The target is a phasin domain-containing protein from Betaproteobacteria.

Target sequence: MSGWIGNSQAPEAVAEEATLSRFLEVGLQPVEARVAALERHGTDWLHTLIEEICEVEPPDAPNPAELAAWWGDLRANYTQWNQHLMQATLTLHEERQAEPISRFIGECPWRPLVDVARDVRAEVADAR

Starting minibinder: MSSPYEKFKEKVIKELKENGVYVKENIEQLDYNYKLLKDKGLSDEEIVEIFELFWKHKKKLFKR

Backbone model:
């Protein structure tokens, strides 16, 4: 963490570092907002964040506009997997079938969604 | 008067806004899923039960 001295950097600001929440929020904004975020933060923070949360290969040496477009595509992919998670949760809850959520856990590239899936599966198993 | 689903949606919107992640597309996806489950014949109460289970764990992703 470069320059992470912590509490002396923006005394009234909440954290401005790359987070899942910022990725999700800005990823739904117009492409110009994504470009502005990349220009403000540099491009390495997005690559570092995505490597932590998703199994995906970044584009080779992209300019900010290409990276902003990729960000939007990834955000859409996250939404699609979130939809798959909801469907797996329905099947688990209504039909008592764990196979779809277990398959989701093995196939989904988004680690945060896999974590949710594991917790949902465990809770339903405990309640039964 | 608010249905059980509308009350749940208001809660989610409030929590998303508090965490800086509210955009209308997040709610459009929730509405889409609600319609799918209504079309399958589930009641509002049944749907909200599933959505509460999902939301309970999903909201942890905001690093709380």

All structures and effects described here come from computer predictions of the complex, and none was measured.

The first mutant, K24→E + E25→W, improved the modelled interface. Binder E25 had only grazed target L28, whereas W25 lay against target L24, L28, Y78, T79 and N82 and hydrogen-bonded to T79. A large aromatic ring suits such a partly nonpolar patch. Binder position 24 made no steady contact either way, so the tryptophan was the likelier contributor, although the changes were not tested apart. This mutant became the template.

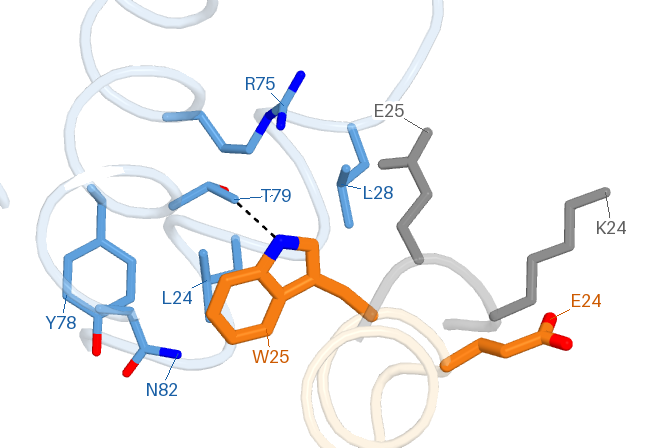
E25→W and K24→E near target L24, L28, Y78, T79 and N82, with old side chains gray, new ones orange and target residues blue. These views use one predicted model apiece and draw its polar contacts as dashes; the description keeps to bonds found in a majority of the models.

With N33→Y + I50→V, predicted affinity decreased sharply. Binder Y33 rested on target M86, as the asparagine had, and V50 touched target L90 and E94 as well as H93. Neither explains the drop. Further away, binder W25 lost its hold on target T79 and N82, so the cost may have been indirect.

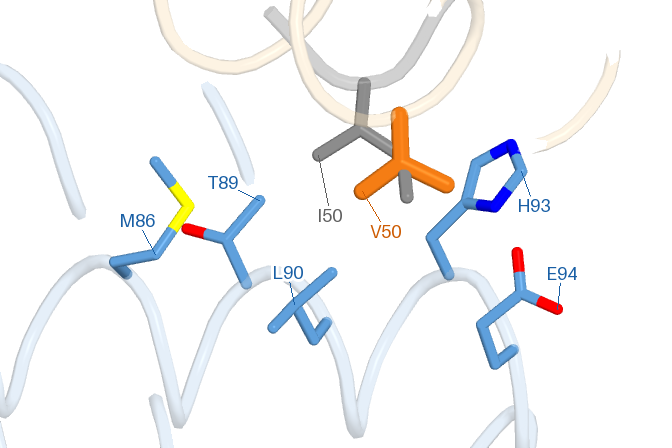
I50→V beside target M86, T89, L90, H93 and E94.

V21→F + Q29→T + K60→F was expected to hurt badly. Binder V21 had packed against target A18 and S21, but the bulkier phenylalanine only brushed E17 and S21. The shorter T29 gave up the binder's hydrogen bond to target Q83, and the uncharged F60 could not keep the salt bridge to target D119. Every changed site lost an interaction, and the binder shifted on the target.

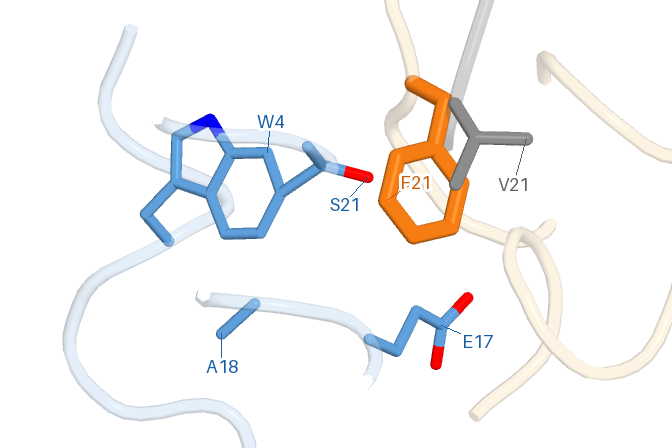
V21→F near target W4, E17, A18 and S21.

The modelled interface deteriorated markedly with Y32→F + K40→I + K56→E. Binder F32 still lay on target Q83, but I40 hardly reached target L90, which the long lysine had touched. Binder K56 had formed a salt bridge with target E123, and the glutamate made no steady contact. Placing an acid opposite another acid plausibly contributed to the loss.

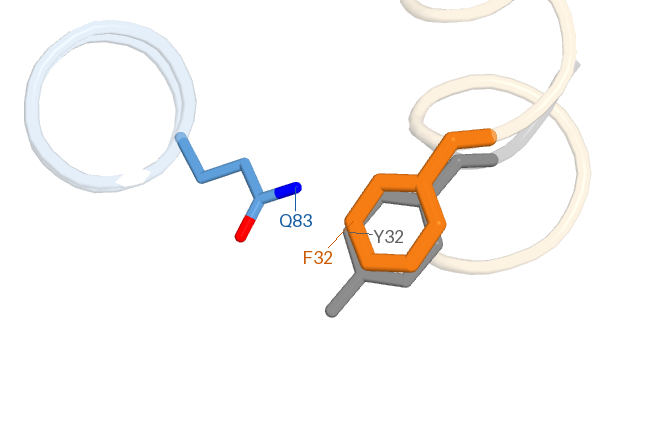
Y32→F next to target Q83.

E49→L + K56→V + R64→K brought a large decrease in predicted affinity, and the binder could no longer be placed reliably. In the template, binder E49 grazed target H93, while K56 and R64 formed salt bridges with target E123 and D115. Valine cannot make such a bridge, but the new contacts were too uncertain to locate the cause.

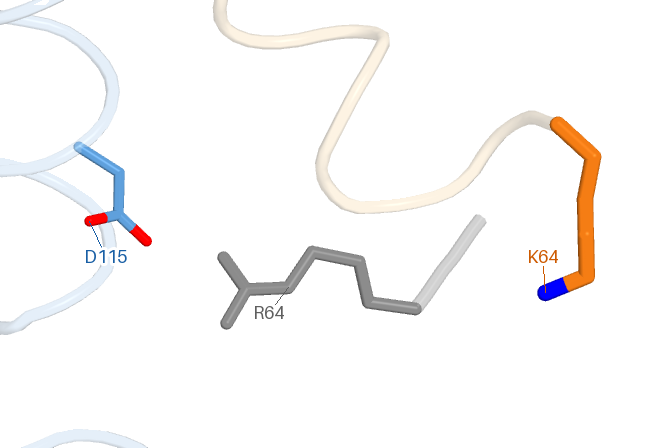
R64→K near target D115, with the mutant laid onto the template's pose.

W25→E + N26→Q left predicted affinity about the same. The restored binder E25 gave up most of the tryptophan's packing, but kept target L28 and formed a salt bridge with target R75. Binder position 26 made no steady contact before or after. The charge pair and rearranged hydrogen bonds nearby may have offset the lost ring, suggesting that tryptophan was not the only option here. The template kept W25.

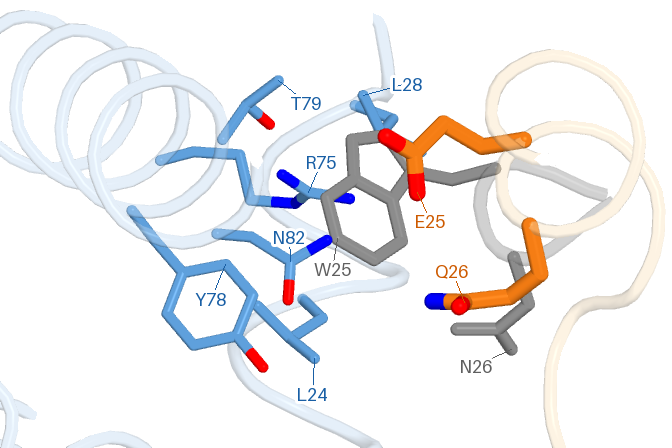
W25→E and N26→Q near target L24, L28, R75, Y78, T79 and N82.

For V21→A + N26→D + F51→Y, the modelled interface deteriorated greatly. Binder A21 scarcely touched target S21, where valine had packed. D26 gained a salt bridge to target R75, and Y51 stayed on target M86. Meanwhile binder W25 came away from target L24, Y78 and N82, so the new charge pair may have come at the expense of neighboring packing.

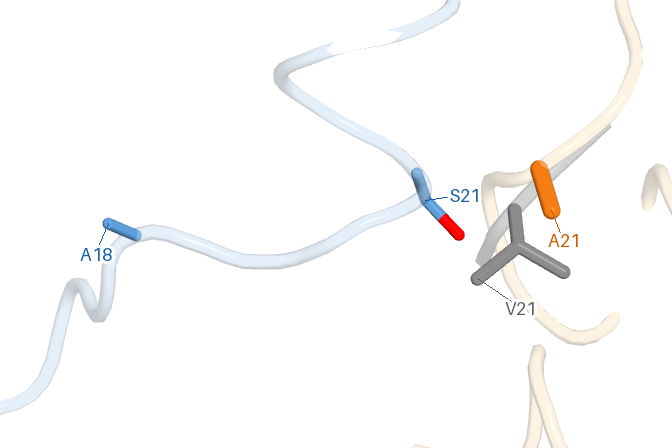
V21→A beside target A18 and S21.

Predicted affinity increased with Y22→P + I50→V + K63→E. Binder Y22 had made no steady contact, whereas P22 packed against target E25 and may have stiffened its loop. V50 touched target L90 as well as H93, and the binder's nearby L53 gained target T89 and H93. Binder position 63 stayed out of contact. I50→V had also appeared in a much poorer mutant, so its effect could not be read apart from its companions. All three changes entered the template.

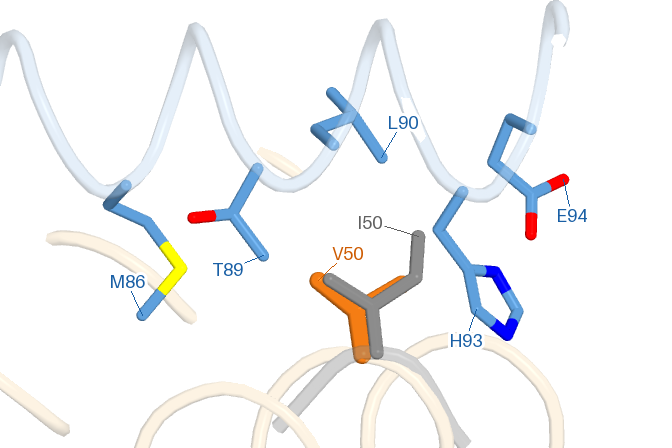
I50→V among target M86, T89, L90, H93 and E94.

K58→L + F62→M + R64→K was expected to hurt. Binder K58 had hydrogen-bonded to target N82 and packed on L113 and V116. Leucine, branched and unable to donate that bond, only skimmed those residues. Binder M62 lost the phenylalanine's faint contact with target E17 and S21, and position 64 had no steady partner either way. Nothing at the changed sites appeared to repay these losses.

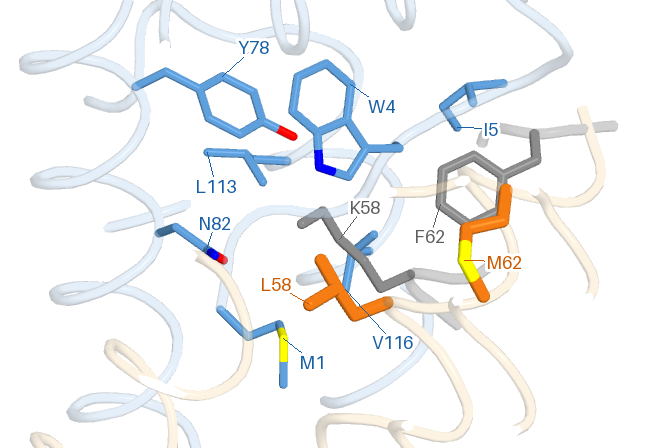
K58→L and F62→M near target W4, Y78, N82, L113 and V116.

Y32→S + L37→F + V50→I also decreased predicted affinity. The larger binder side chains reached further, with F37 adding target M86 and I50 adding target T89 and E94. The small S32, however, almost lost target Q83, on which the tyrosine had rested, and binder Q29 stopped hydrogen-bonding to it. Uncovering Q83 may have outweighed the added packing.

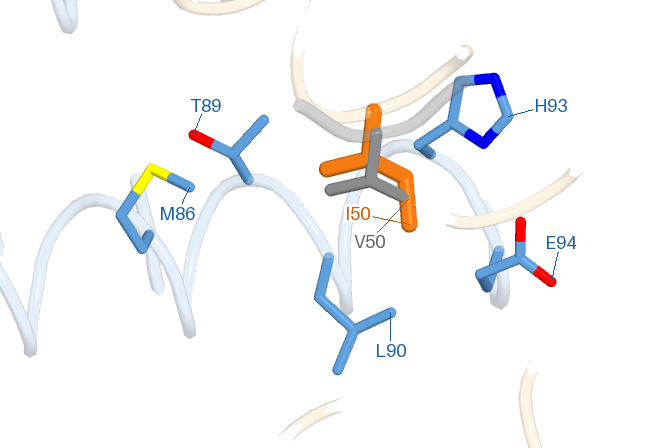
V50→I beside target M86, T89, L90, H93 and E94.

K56→R + K60→R + L61→F made the modelled interface deteriorate severely. The binder's new arginines kept the salt bridges to target E123 and D119, though R56 no longer packed on E123. Binder F61 retained target E17 and V116 but traded P112 for A13 and D115. The ring may have fitted this spot less well than leucine, but these modest differences do not account for so large a drop.

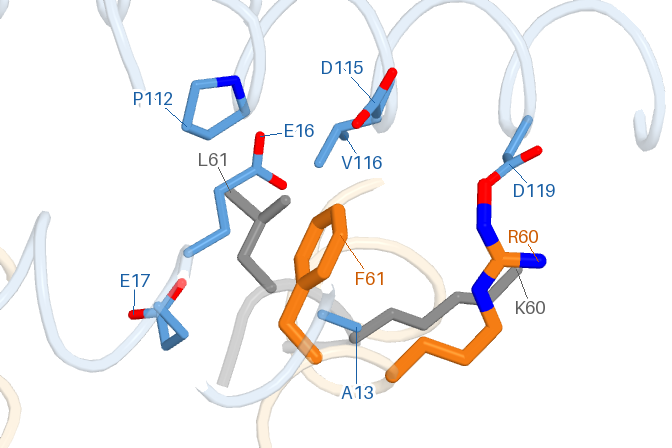
L61→F and K60→R near target A13, E17, P112, D115, V116 and D119.

E24→D + F54→M + L61→I was expected to hurt considerably. The shorter binder D24 lost target L28, and I61 lost target E17. Binder M54 touched the same target residues as the phenylalanine: L85, M86 and T89. The binder nevertheless shifted, and its W25 let go of target T79 and N82. A flexible methionine may locate the helix less firmly than a rigid ring.

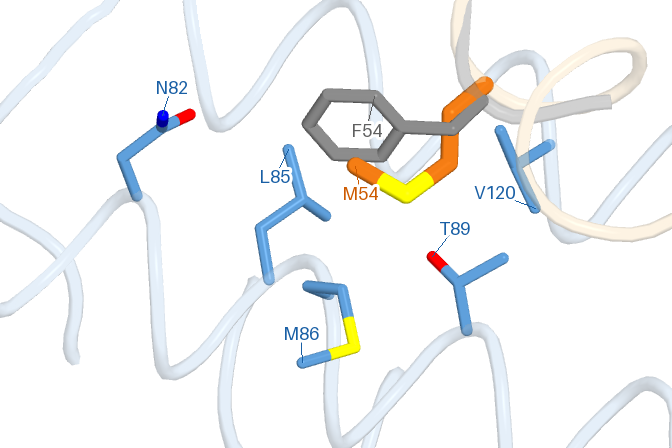
F54→M against target N82, L85, M86 and T89.

With V21→A + F54→Y + K58→A, the modelled interface improved. Binder Y54 kept the ring packing on target L85 and M86 and added a hydrogen bond to N82, previously the partner of binder K58. The small A58 touched only target V116 and may have left room for the tyrosine's hydroxyl. Binder A21 made only light contact, while its neighbor P22 gained target L24. No mutant separated these contributions, and all three changes were carried into the template.

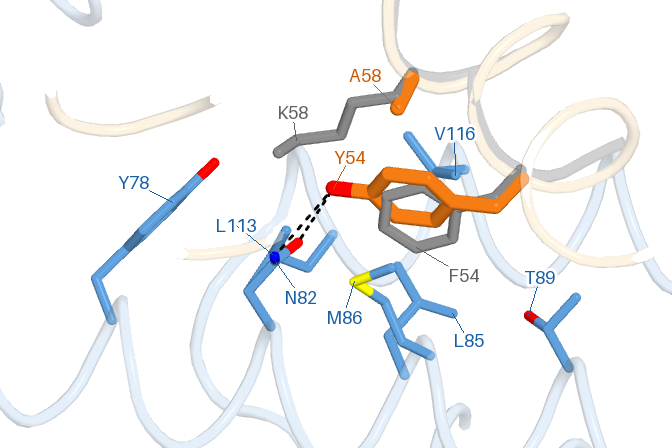
F54→Y and K58→A near target Y78, N82, L85, M86, L113 and V116.

Predicted affinity decreased steeply for V50→D + L53→Y + F62→N. Binder D50 hydrogen-bonded to target H93, but put a negative charge beside target E94, where valine had supplied nonpolar packing. Y53 lost the leucine's contacts with target E123 and V124. Binder F62 had packed on target L20 and L24, and the small, polar asparagine left them. Each change plausibly weakened a hydrophobic contact.

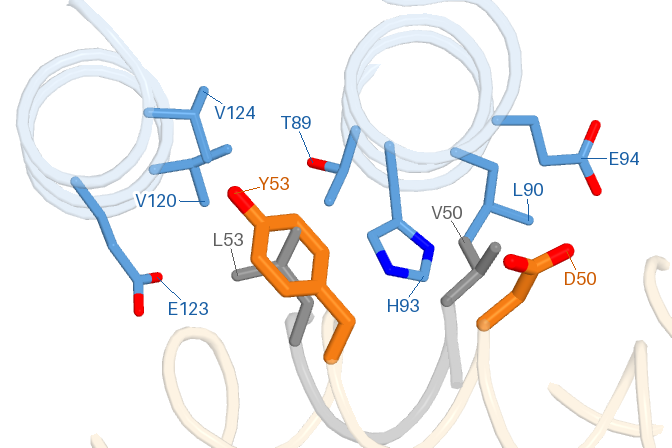
L53→Y and V50→D near target T89, L90, H93, E94, V120, E123 and V124.

F62→W + R64→I made no appreciable difference to the modelled interface. Binder W62 kept target L20 and L24 and added S21, while I64 lost the arginine's contact with target E17. Position 62 apparently tolerated a larger aromatic ring, though a gain and a loss could have cancelled. The template was unchanged.

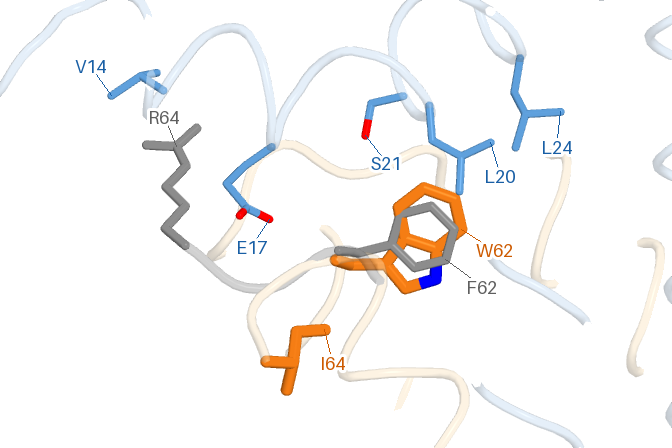
F62→W and R64→I near target E17, L20, S21 and L24.

E28→D + Y32→A + K60→L was expected to hurt a great deal. Binder D28 lost only a marginal contact with target L28. A32 barely reached target Q83, and L60 gave up the salt bridge to target D119. These last losses echoed those in earlier poor mutants, which suggested value in both a large side chain at binder position 32 and a positive charge at 60.

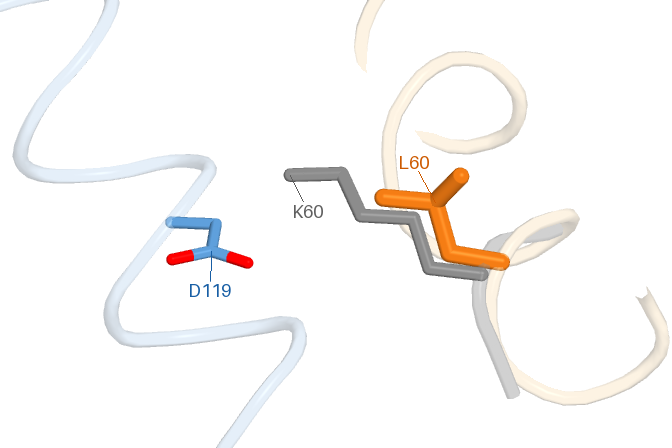
K60→L opposite target D119.

A large decrease in predicted affinity followed W25→L + E28→F + L53→Y. Binder L25 kept target L24 and L28 but lost Y78, N82 and the hydrogen bond to T79, without the salt bridge that glutamate had offered there. Binder F28 found no steady partner. Y53 lost target T89 and V120, again covering less of the site than leucine had.

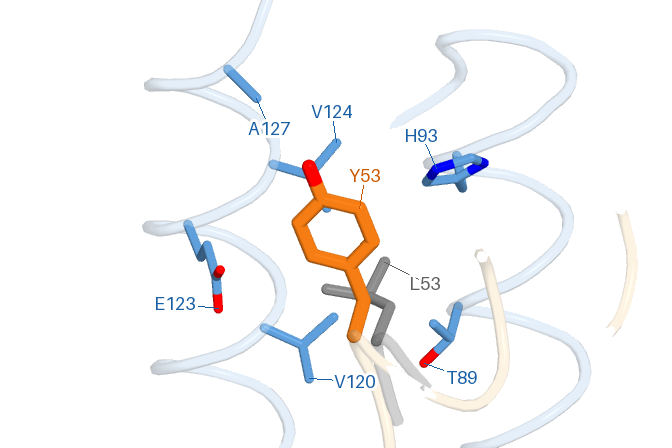
L53→Y near target T89, H93, V120, E123 and V124.

The modelled interface deteriorated strongly with A21→V + P22→Y + H57→Y. Binder V21 packed on target S21, and Y57 kept the histidine's contacts with target D119, V120 and E123 while adding V116. Binder Y22, however, lost the proline's packing on target S21, L24 and E25, and nearby W25 came off target L24 and Y78. Disruption around the loop is a plausible cause, though it was not isolated.

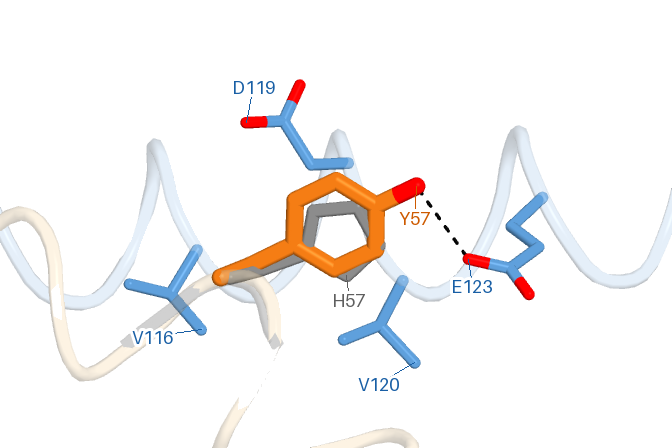
H57→Y against target V116, D119, V120 and E123.

The best design was the template completed by V21→A + F54→Y + K58→A, which also carried Y22→P + K24→E + E25→W + I50→V + K63→E. Its interface was predicted with confidence, and its predicted affinity was far higher than that of the starting binder.

Final minibinder: MSSPYEKFKEKVIKELKENGAPVEWNIEQLDYNYKLLKDKGLSDEEIVEVFELYWKHAKKLFER

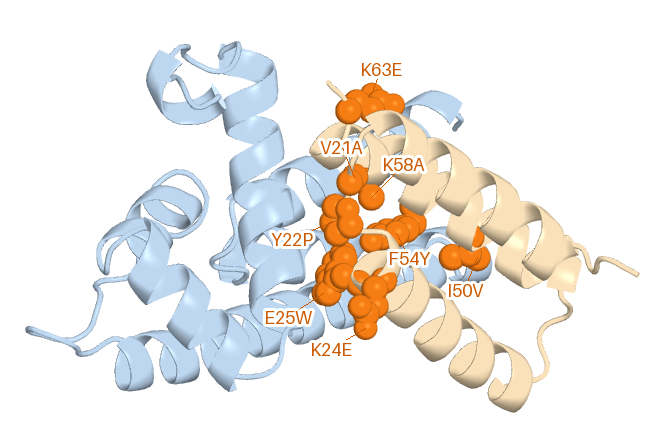
The final complex, with the target pale blue, the binder pale orange and side chains that differ from the start as orange spheres.

Taken together, the predictions favored a largely nonpolar face on the binder's third helix. Binder V50 and L53 covered target T89, L90, H93, V120 and V124, while L61 and an aromatic residue at 62 covered target L20, L24, P112 and V116. Between them, binder Y54, paired with a small A58, combined packing on target L85 and M86 with a hydrogen bond to N82. Along the edge, the predictions favored binder K56 and K60 opposite target E123 and D119, with H57 between them.

The binder's loop and second helix supplied most of the rest: P22 against target S21, L24 and E25, a large residue at 32 over target Q83, and W25 against target L24, L28 and Y78. A glutamate at 25, paired with target R75, fared comparably in one mutant.

The predictions argued against removing the positive charge at binder 56 or 60, adding an acid at 50 beside target E94, shrinking 32, replacing the ring at 54 or 62 with a non-aromatic side chain, and putting aromatics in place of the leucines at 53 and 61. These preferences are inferences from combined changes, and extra contacts at a changed site often came with a poorer modelled interface overall.